# Mutating an antibody Fv against a TUG ubiquitin-like protein

An aspartate projects from a loop just beyond a helix in the target, a TUG ubiquitin-like domain-containing protein from Onchocercidae. In the starting model, both chains of an antibody Fv meet at this carboxylate. All structures and outcomes here are predictions, with no measured affinity behind them.

Target sequence: MNSVTVICPNSRRCVVKVTPSTQLRKILEEACLKQGFDISTHHLKHQNHTLDLALPFRLTGLPNNATVEMVQSTNVVGGVPVQIHIALQVCL

Starting Fv: VH: EVKLQQSGAELVKPGASVKLSCTASGFTLTDPYLHWVKQRPGQGLEWIGRINPGNGQAKYDPKFQGKATITVDMYSNIAYLRLTSLTSEDTAVYYCGRPDSERYSILWGAGTTVTVSS VL: DIELTQSPSSVPVTLGESVSISCRSSTSPYNPYYFTVNYWFLQRPGQSPQLLIYYDTNRASGVSDRFSGSGSGTDFTLRISRVEAGDFGVYYCLQQYGGLATFGSGTKLEIK

The predicted pose of the binder on its target:
Amino acid sequence: MNSVTVICPNSRRCVVKVTPSTQLRKILEEACLKQGFDISTHHLKHQNHTLDLALPFRLTGLPNNATVEMVQSTNVVGGVPVQIHIALQVCL
Amino acid sequence: EVKLQQSGAELVKPGASVKLSCTASGFTLTDPYLHWVKQRPGQGLEWIGRINPGNGQAKYDPKFQGKATITVDMYSNIAYLRLTSLTSEDTAVYYCGRPDSERYSILWGAGTTVTVSS
Amino acid sequence: DIELTQSPSSVPVTLGESVSISCRSSTSPYNPYYFTVNYWFLQRPGQSPQLLIYYDTNRASGVSDRFSGSGSGTDFTLRISRVEAGDFGVYYCLQQYGGLATFGSGTKLEIK
Repeated sequence: MNSVTVICPNSRRCVVKVTPSTQLRKILEEACLKQGFDISTHHLKHQNHTLDLALPFRLTGLPNNATVEMVQSTNVVGGVPVQIHIALQVCL
Repeated sequence: EVKLQQSGAELVKPGASVKLSCTASGFTLTDPYLHWVKQRPGQGLEWIGRINPGNGQAKYDPKFQGKATITVDMYSNIAYLRLTSLTSEDTAVYYCGRPDSERYSILWGAGTTVTVSS
Repeated sequence: DIELTQSPSSVPVTLGESVSISCRSSTSPYNPYYFTVNYWFLQRPGQSPQLLIYYDTNRASGVSDRFSGSGSGTDFTLRISRVEAGDFGVYYCLQQYGGLATFGSGTKLEIK
């Protein structure tokens, strides 16, 4: 049985069972449900790299029983302030 | 029994303020965000905002910035919605709700009716 | 402001029929670190809302498999198979993005 341990922003740990086909989004979903975090404002990191939530576990390069971090997303896009994101929507 | 108990109906005058309460029973307001929702008579649901009880941080729909303030008192286990500068547009039922992760559902209060009348 | 356009606004239905309700967001926000999640609620007369679907496609506890959610992002749909008497009321979509939420305008499901 494979699992991923998610370290939440409050330092709580959530162990999520996975298969090779499990999408990372499902890992984040389970951790947010169990620990009470808003999925729309969080993402996953591993060793300071942001994980792609659309990938299945087998394609991530994560080791079996990996530990990942749940991190609160900021209101910026790639280090850019939210105001730039809103301005792009207005221009379209 | 896990439950959100909302305060009773309010009849208030235009220009006044009102503070609605939402008391948690059978659990502690320490985990998921608590939300407030408005529904005017015969109209749809409007999301007002939410609060993180752990750090007191609230977020609001832009339409309610300056109108609504959401707070929580962790010791009394009560969440509050304060509405200021009341007008007839504020006449509505106000619901509090929070995720119920054990049941994959939402726990709602029964609603508090606020009537703004001159 | 995100607008959530819900259609139809009202649908008369005979018991046993199937129905689809759609919801469309006015914007398509892109952010690799944020994404939209969508929900469906039913409000029966005089009651608080009931969660039906969360995170786009997951049924809430105790919700019949006659209810299914599909779609994601800016376009999403609730399908109700074999409508029963307990299904009548007003349906609301909700979109959550960046910690904020917006309800759709509502769809009244009523007996034909």

Binder residues are marked HC (heavy chain) or LC (light chain) and numbered sequentially along each chain; unmarked residues belong to the target. The aspartate is Asp38, and the neighboring helix presents Arg25, Glu29 and Leu33. Each round is compared with the parent, the best design up to that point.

## Round 1: HC D31I, HC Y33N and LC Y55L

HC Asp31 forms a salt bridge with Arg12, and HC Tyr33 rests against Asp38. LC Tyr55, in CDR-L2, lies across Glu29, Leu33 and Ile39 and has a backbone hydrogen bond with Arg25. The calculation strongly disfavors replacing them, and the parent stands. No reliable pose emerges, so the damage cannot be apportioned among the lost charge and the lost rings.

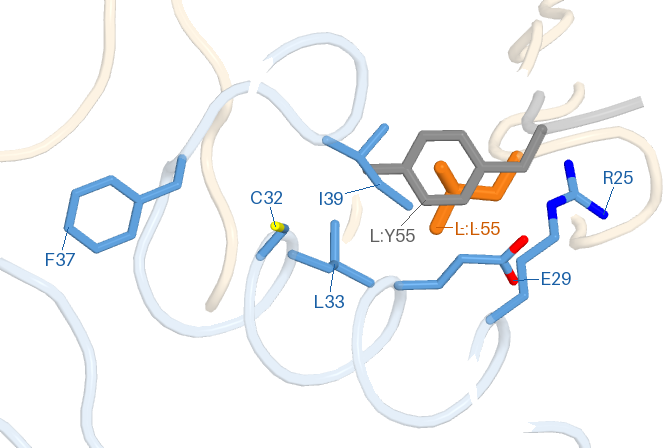
LC Y55L near Arg25, Glu29, Leu33 and Ile39, with the old side chain gray, the new one orange and target residues blue. Each close-up shows one of several predicted models, with close polar atoms joined by dashes; some don't hold up in repeat predictions, and the text doesn't count them.

## Round 2: LC Y55I and LC G98N

LC Tyr55 changes along with LC Gly98, which grazes Ser40 and Thr41 from CDR-L3. This pair is heavily disfavored and is dropped. The model finds no dependable placement. A branched aliphatic group may cover the helix less well than a flat ring, although a side chain added at the glycine could also interfere.

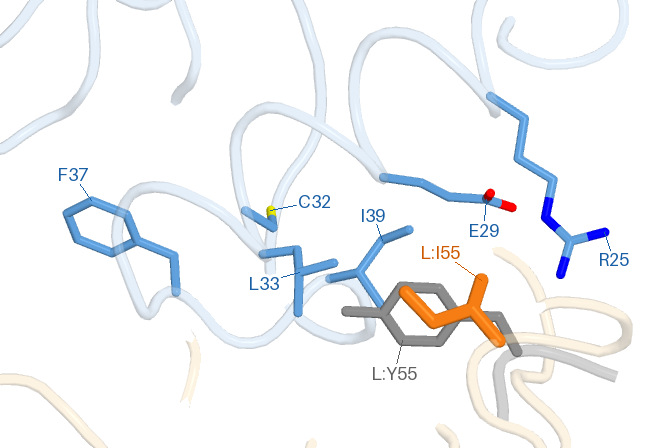
LC Y55I beside Arg25, Glu29, Leu33 and Ile39.

## Round 3: HC Y33F and LC P32T

HC Tyr33 leans on Asp38, while LC Pro32 has no lasting target contact. The calculation favors the variant, which becomes the parent. HC Phe33 keeps the packing without a hydroxyl, LC Thr32 makes no stable contact in this model, and LC Tyr54 loses Leu33. The contacts do not explain the gain; removing the proline may let CDR-L1 relax.

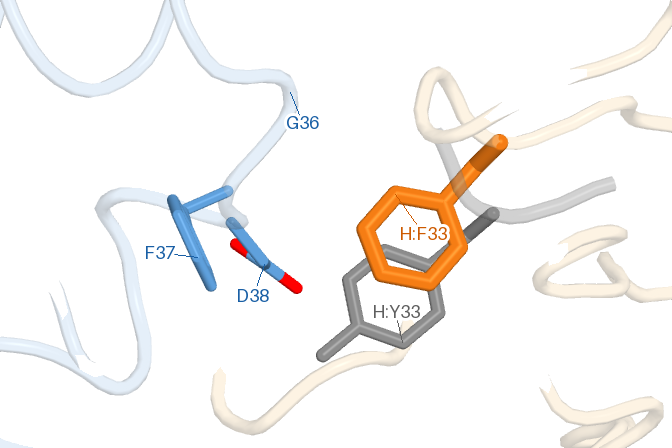
HC Y33F with Gly36, Phe37 and Asp38.

## Round 4: HC R50I and LC T57D

HC Arg50 packs against Asp38 and forms a salt bridge with it, whereas LC Thr57 only brushes Lys26. The double mutant is disfavored and set aside. HC Ile50 loses hold of the target, though LC Asp57 pairs with Lys26, HC Phe33 reaches Gly36 and Phe37, and LC Tyr54 regains Leu33. A peripheral salt bridge probably cannot replace the central one, where the carboxylate needs a countercharge.

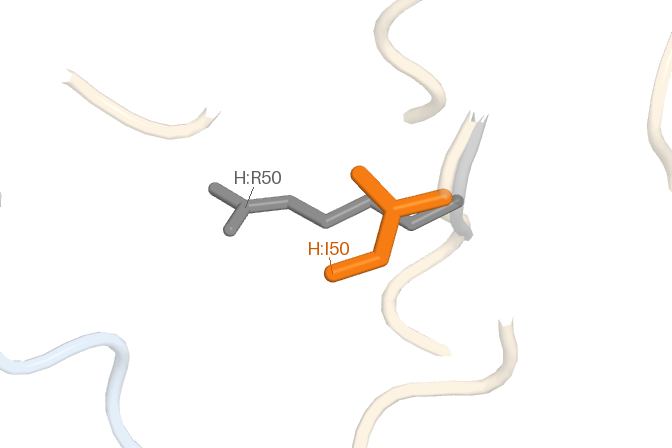
HC R50I, with the old binder laid onto the new pose and no target residue close enough to draw.

## Round 5: HC P32L and LC F35Y

HC Pro32 sits lightly against Gly36, and LC Phe35 packs among Leu28, Ile39 and Leu53. The calculation disfavors these mutations, leaving the parent in place. HC Leu32 merely skims Leu33 and Gly36. LC Tyr35 keeps Leu53 and gains a main-chain hydrogen bond with Ser40, but leaves Leu28 and Ile39. Its hydroxyl may suit this aliphatic patch poorly.

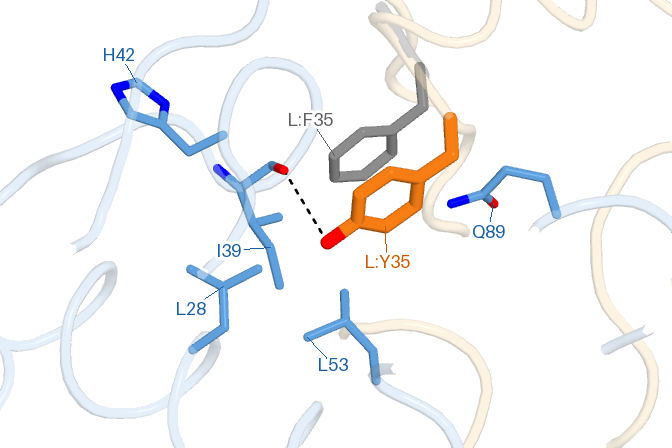
LC F35Y among Leu28, Ile39, His42 and Leu53.

## Round 6: HC F33Y and LC Q96H

Both original residues address Asp38, HC Phe33 by packing and LC Gln96 by a hydrogen bond. Together the changes are disfavored, and neither is kept. HC Tyr33 and LC His96 reproduce the same interactions, so the contacts offer no explanation. The result is consistent with a preference for phenylalanine from round 3, but neither round isolates it.

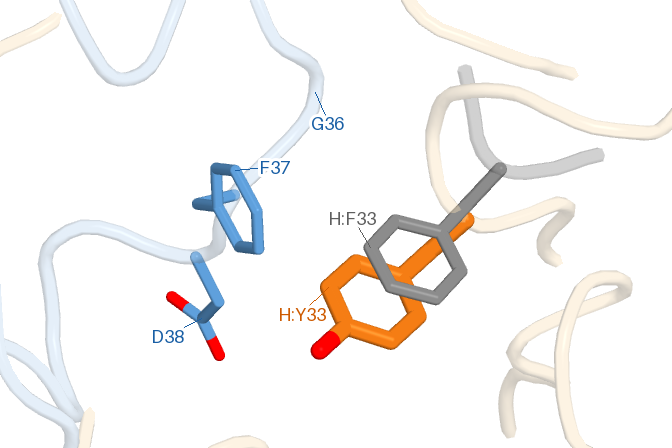
HC F33Y next to Gly36, Phe37 and Asp38.

## Round 7: LC Y34N and LC F35Y

In CDR-L1, LC Tyr34 lies against His43 and Ser73, and LC Phe35 against Leu28, Ile39 and Leu53. The parent is retained because the calculation disfavors this combination. LC Asn34 hydrogen-bonds to Ser73 but gives up His43, and HC Ser101 picks up Leu33. LC Tyr35 again holds only Leu53 of the aliphatic patch, suggesting that lost packing outweighs the new bond.

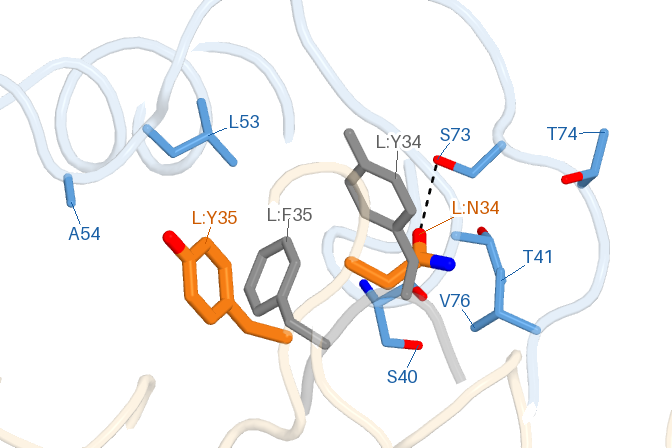
LC Y34N and LC F35Y near Ser40, Thr41, Leu53 and Ser73.

## Round 8: LC F35L

LC Phe35, with its contacts to Leu28, Ile39 and Leu53, now changes alone. The mutation is favored by the calculation and carried forward. LC Leu35 packs only against Ile39 in this model, so the gain does not come from touching more residues. A smaller, flexible hydrocarbon side chain probably fits here more comfortably than a rigid ring.

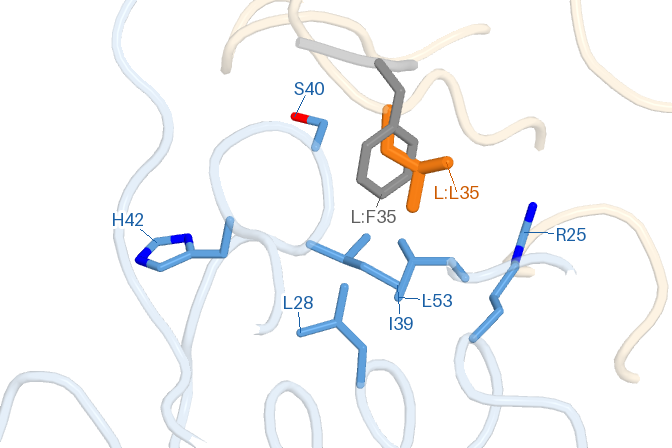
LC F35L with Arg25, Leu28, Ile39 and Leu53.

## Round 9: LC L35Q

Glutamine replaces the leucine resting on Ile39. The calculation strongly disfavors it, and leucine stays. LC Gln35 touches Ile39 and Leu53 and forms a main-chain bond with Ser40, while LC Tyr33 and LC Tyr34 add contacts. However, the hydrogen bonds from LC Tyr55 to Arg25 and from LC Asn58 to Lys26 disappear. Burying an amide against hydrocarbon is likely costly and may also unseat CDR-L2.

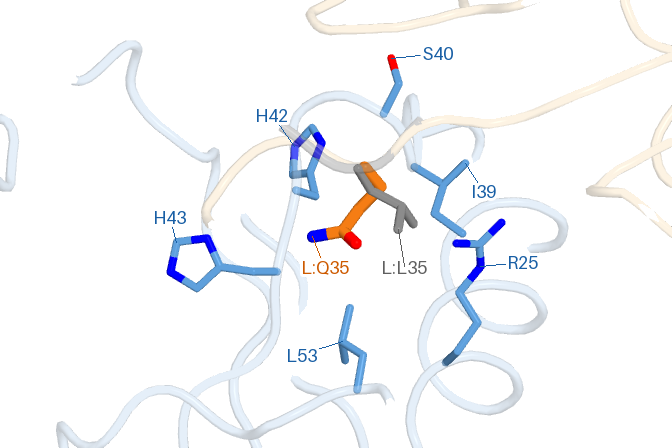
LC L35Q near Arg25, Ile39, Ser40 and Leu53.

## Round 10: HC N52D, HC Y104R and LC Y97M

HC Asn52 has no persistent contact, HC Tyr104 packs against Leu33, and LC Tyr97 just reaches Ser40. The triple mutant is favored and becomes the parent. The pose shifts: HC Arg104 forms a salt bridge with Glu30, and HC Arg103 settles on Leu33, hydrogen-bonding to the backbone of Leu33 and Lys34. HC Asp52 and LC Met97 remain as loosely engaged as their predecessors. Arginines plausibly suit the acidic side chain and exposed carbonyls at this helix end, though the credit belongs to the set.

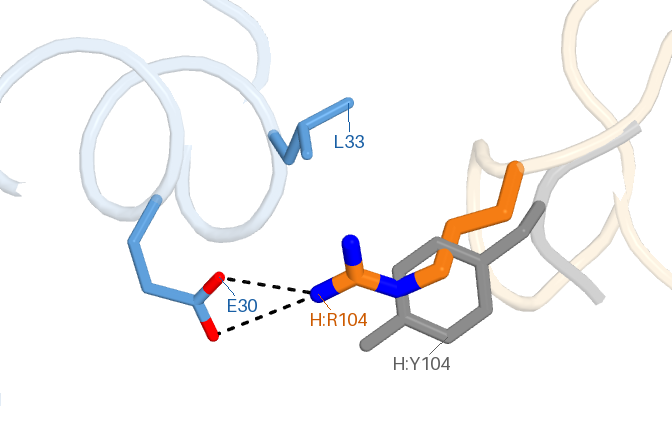
HC Y104R with Glu30 and Leu33, the old binder laid onto the new pose.

## Round 11: HC A58T

HC Ala58, in CDR-H2, makes no sustained contact. The calculation is essentially indifferent to the mutation, and the parent is kept. Threonine also stays clear of the target, which probably explains the tolerance.

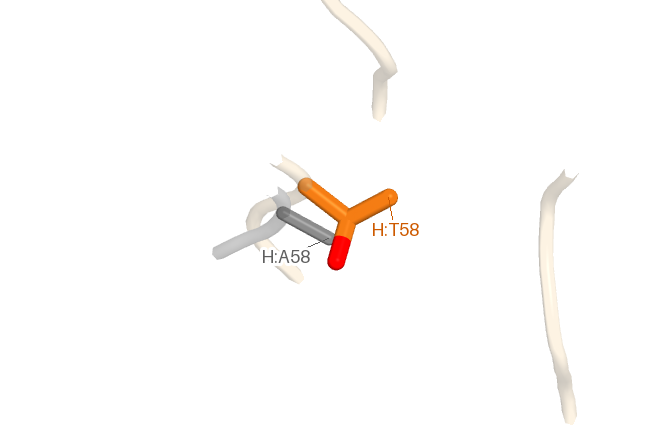
HC A58T, with no target residue near enough to draw.

## Round 12: LC L100V

LC Leu100, in CDR-L3, has no regular partner on the target. The variant is neither favored nor disfavored and is not adopted. Valine remains unengaged, and a new main-chain bond between LC Gly98 and Ser40 brings no evident benefit.

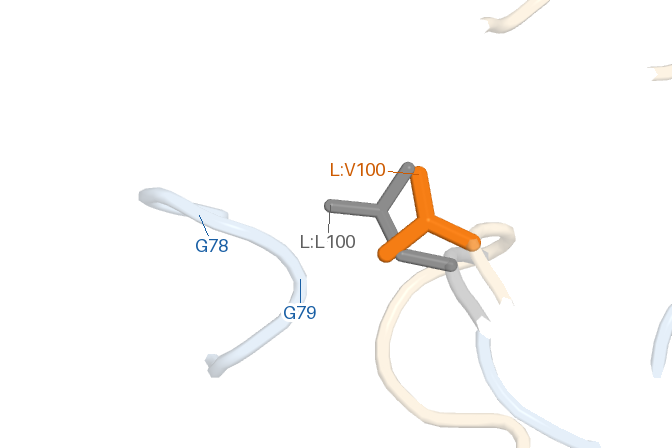
LC L100V near Gly78 and Gly79.

## Round 13: LC Y34R and LC Y55S

LC Tyr34 now packs against His43, Ser73 and Ile86, and LC Tyr55 still spans Arg25, Glu29, Leu33 and Ile39. Strongly disfavored by the calculation, the pair is discarded. No trustworthy pose remains. Serine is probably too small to cover the helix, although the arginine may contribute to the loss.

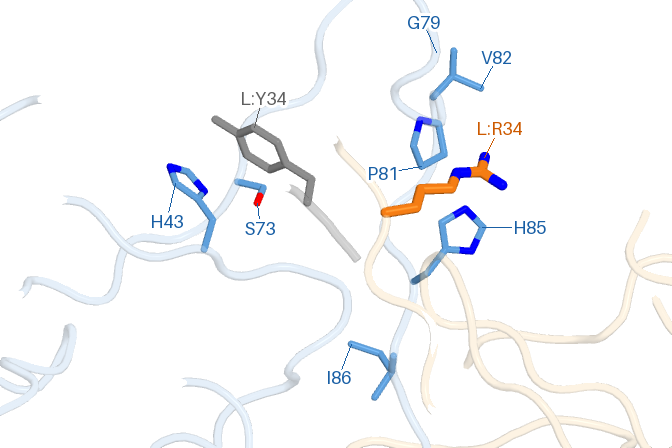
LC Y34R near His43, Ser73, His85 and Ile86.

## Round 14: LC Y34W, LC Y55N and LC G99K

The same tyrosines change together with LC Gly99, which has a backbone hydrogen bond with Ser40. The calculation heavily disfavors the variant, and the parent continues. The complex cannot be placed with confidence. Bulk at the other sites may matter, but four different replacements of LC Tyr55 have now accompanied this result, making its loss the likeliest common cause.

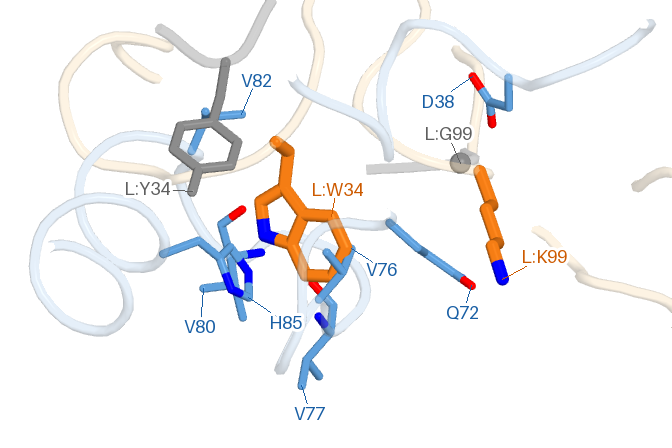
LC Y34W and LC G99K near Asp38, Val76, Val80 and His85, with the variant laid onto the earlier design's pose.

## Round 15: LC Y34H and LC N38V

LC Tyr34 contacts His43, Ser73 and Ile86, while LC Asn38 has no consistent target contact. This pair is favored and forms the new parent. In a shifted pose, LC His34 packs against His43 and Val76 and hydrogen-bonds to Ser73. Imidazole may combine the packing of tyrosine with the polar bond seen for asparagine. LC Val38 stays out of contact, but an indirect contribution cannot be excluded.

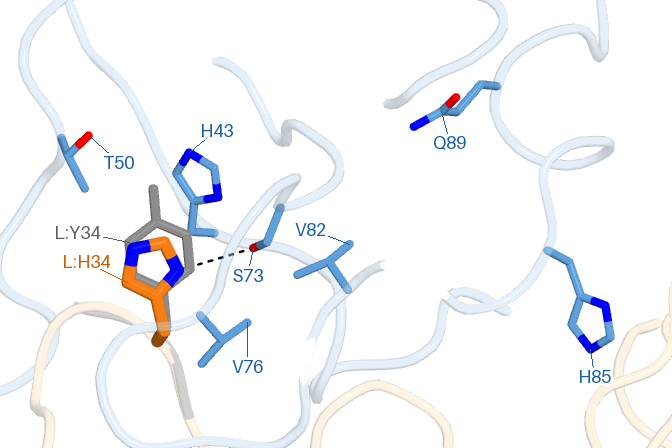
LC Y34H among His43, Ser73 and Val76.

## Round 16: HC P32I, HC K59Y and LC T32I

HC Pro32 packs against Gly36, and HC Lys59 grazes Thr41. LC Thr32 by now hydrogen-bonds to Asp52, pairs its backbone with that of Leu53 and touches Ala54. The calculation disfavors the three mutations, so the parent holds. The pose moves, and both new HC residues disengage. LC Ile32 packs against Thr50 and Asp52 without the hydrogen bonds. LC Tyr30 bonds to Asp52 instead, but LC Tyr33 leaves Leu51 and Asp52, and LC His34 leaves His43. Losing the threonine hydroxyl may contribute to this rearrangement.

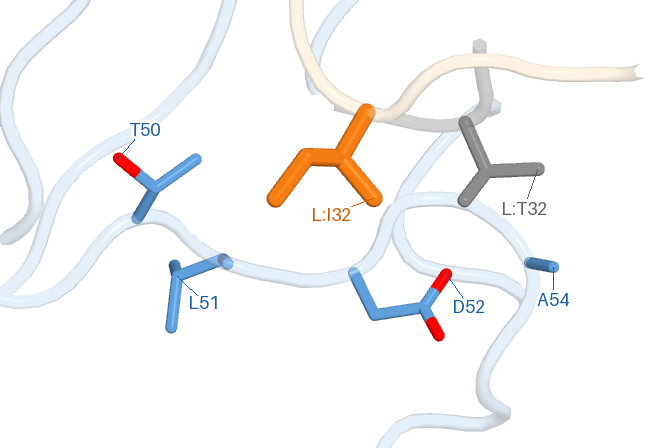
LC T32I beside Thr50, Leu51, Asp52 and Ala54.

## The resulting design

The best design comes from round 15. It carries HC Y33F, N52D and Y104R with LC P32T, Y34H, F35L, N38V and Y97M. The calculation strongly favors it over the start and predicts its interface with confidence.

Final Fv: VH: EVKLQQSGAELVKPGASVKLSCTASGFTLTDPFLHWVKQRPGQGLEWIGRIDPGNGQAKYDPKFQGKATITVDMYSNIAYLRLTSLTSEDTAVYYCGRPDSERRSILWGAGTTVTVSS VL: DIELTQSPSSVPVTLGESVSISCRSSTSPYNTYHLTVVYWFLQRPGQSPQLLIYYDTNRASGVSDRFSGSGSGTDFTLRISRVEAGDFGVYYCLQQMGGLATFGSGTKLEIK

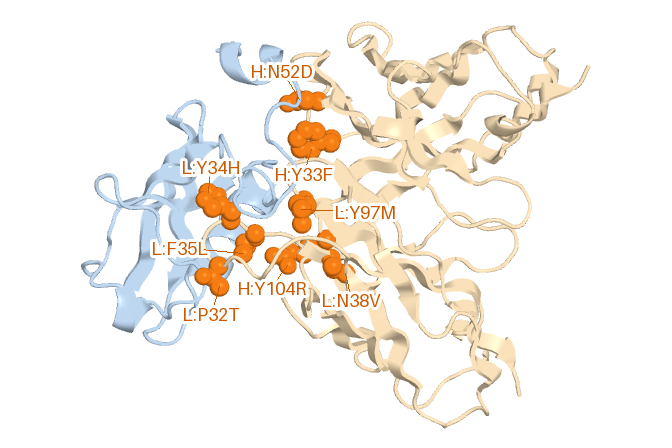
The final complex, with the target pale blue, the binder pale orange and side chains that differ from the start as orange spheres.

## What the target asks of a binder

Along the helix, the predictions favor LC Tyr55 over Glu29, Leu33 and Ile39, flanked by LC Asp56 pairing with Arg25. They also favor a design with HC Arg103 and HC Arg104 facing Leu33 and Glu30. The best-isolated preference is for a compact, nonpolar LC Leu35 against Ile39 and Leu53.

At Asp38, the favored designs keep the positive charge of HC Arg50, the hydrogen bond of LC Gln96 and the ring of HC Phe33. LC Gly98 and LC Gly99 bring their backbones to Ser40. Small polar groups suit the remaining edge in these models, with LC Thr32 at Asp52 and LC His34 at His43 and Ser73.

The predictions argue against glutamine at LC position 35. Less directly, since other mutations came with them, they argue against tyrosine there and against replacing LC Tyr55 or HC Arg50. Extra peripheral contacts do not appear to compensate for disturbing these central positions.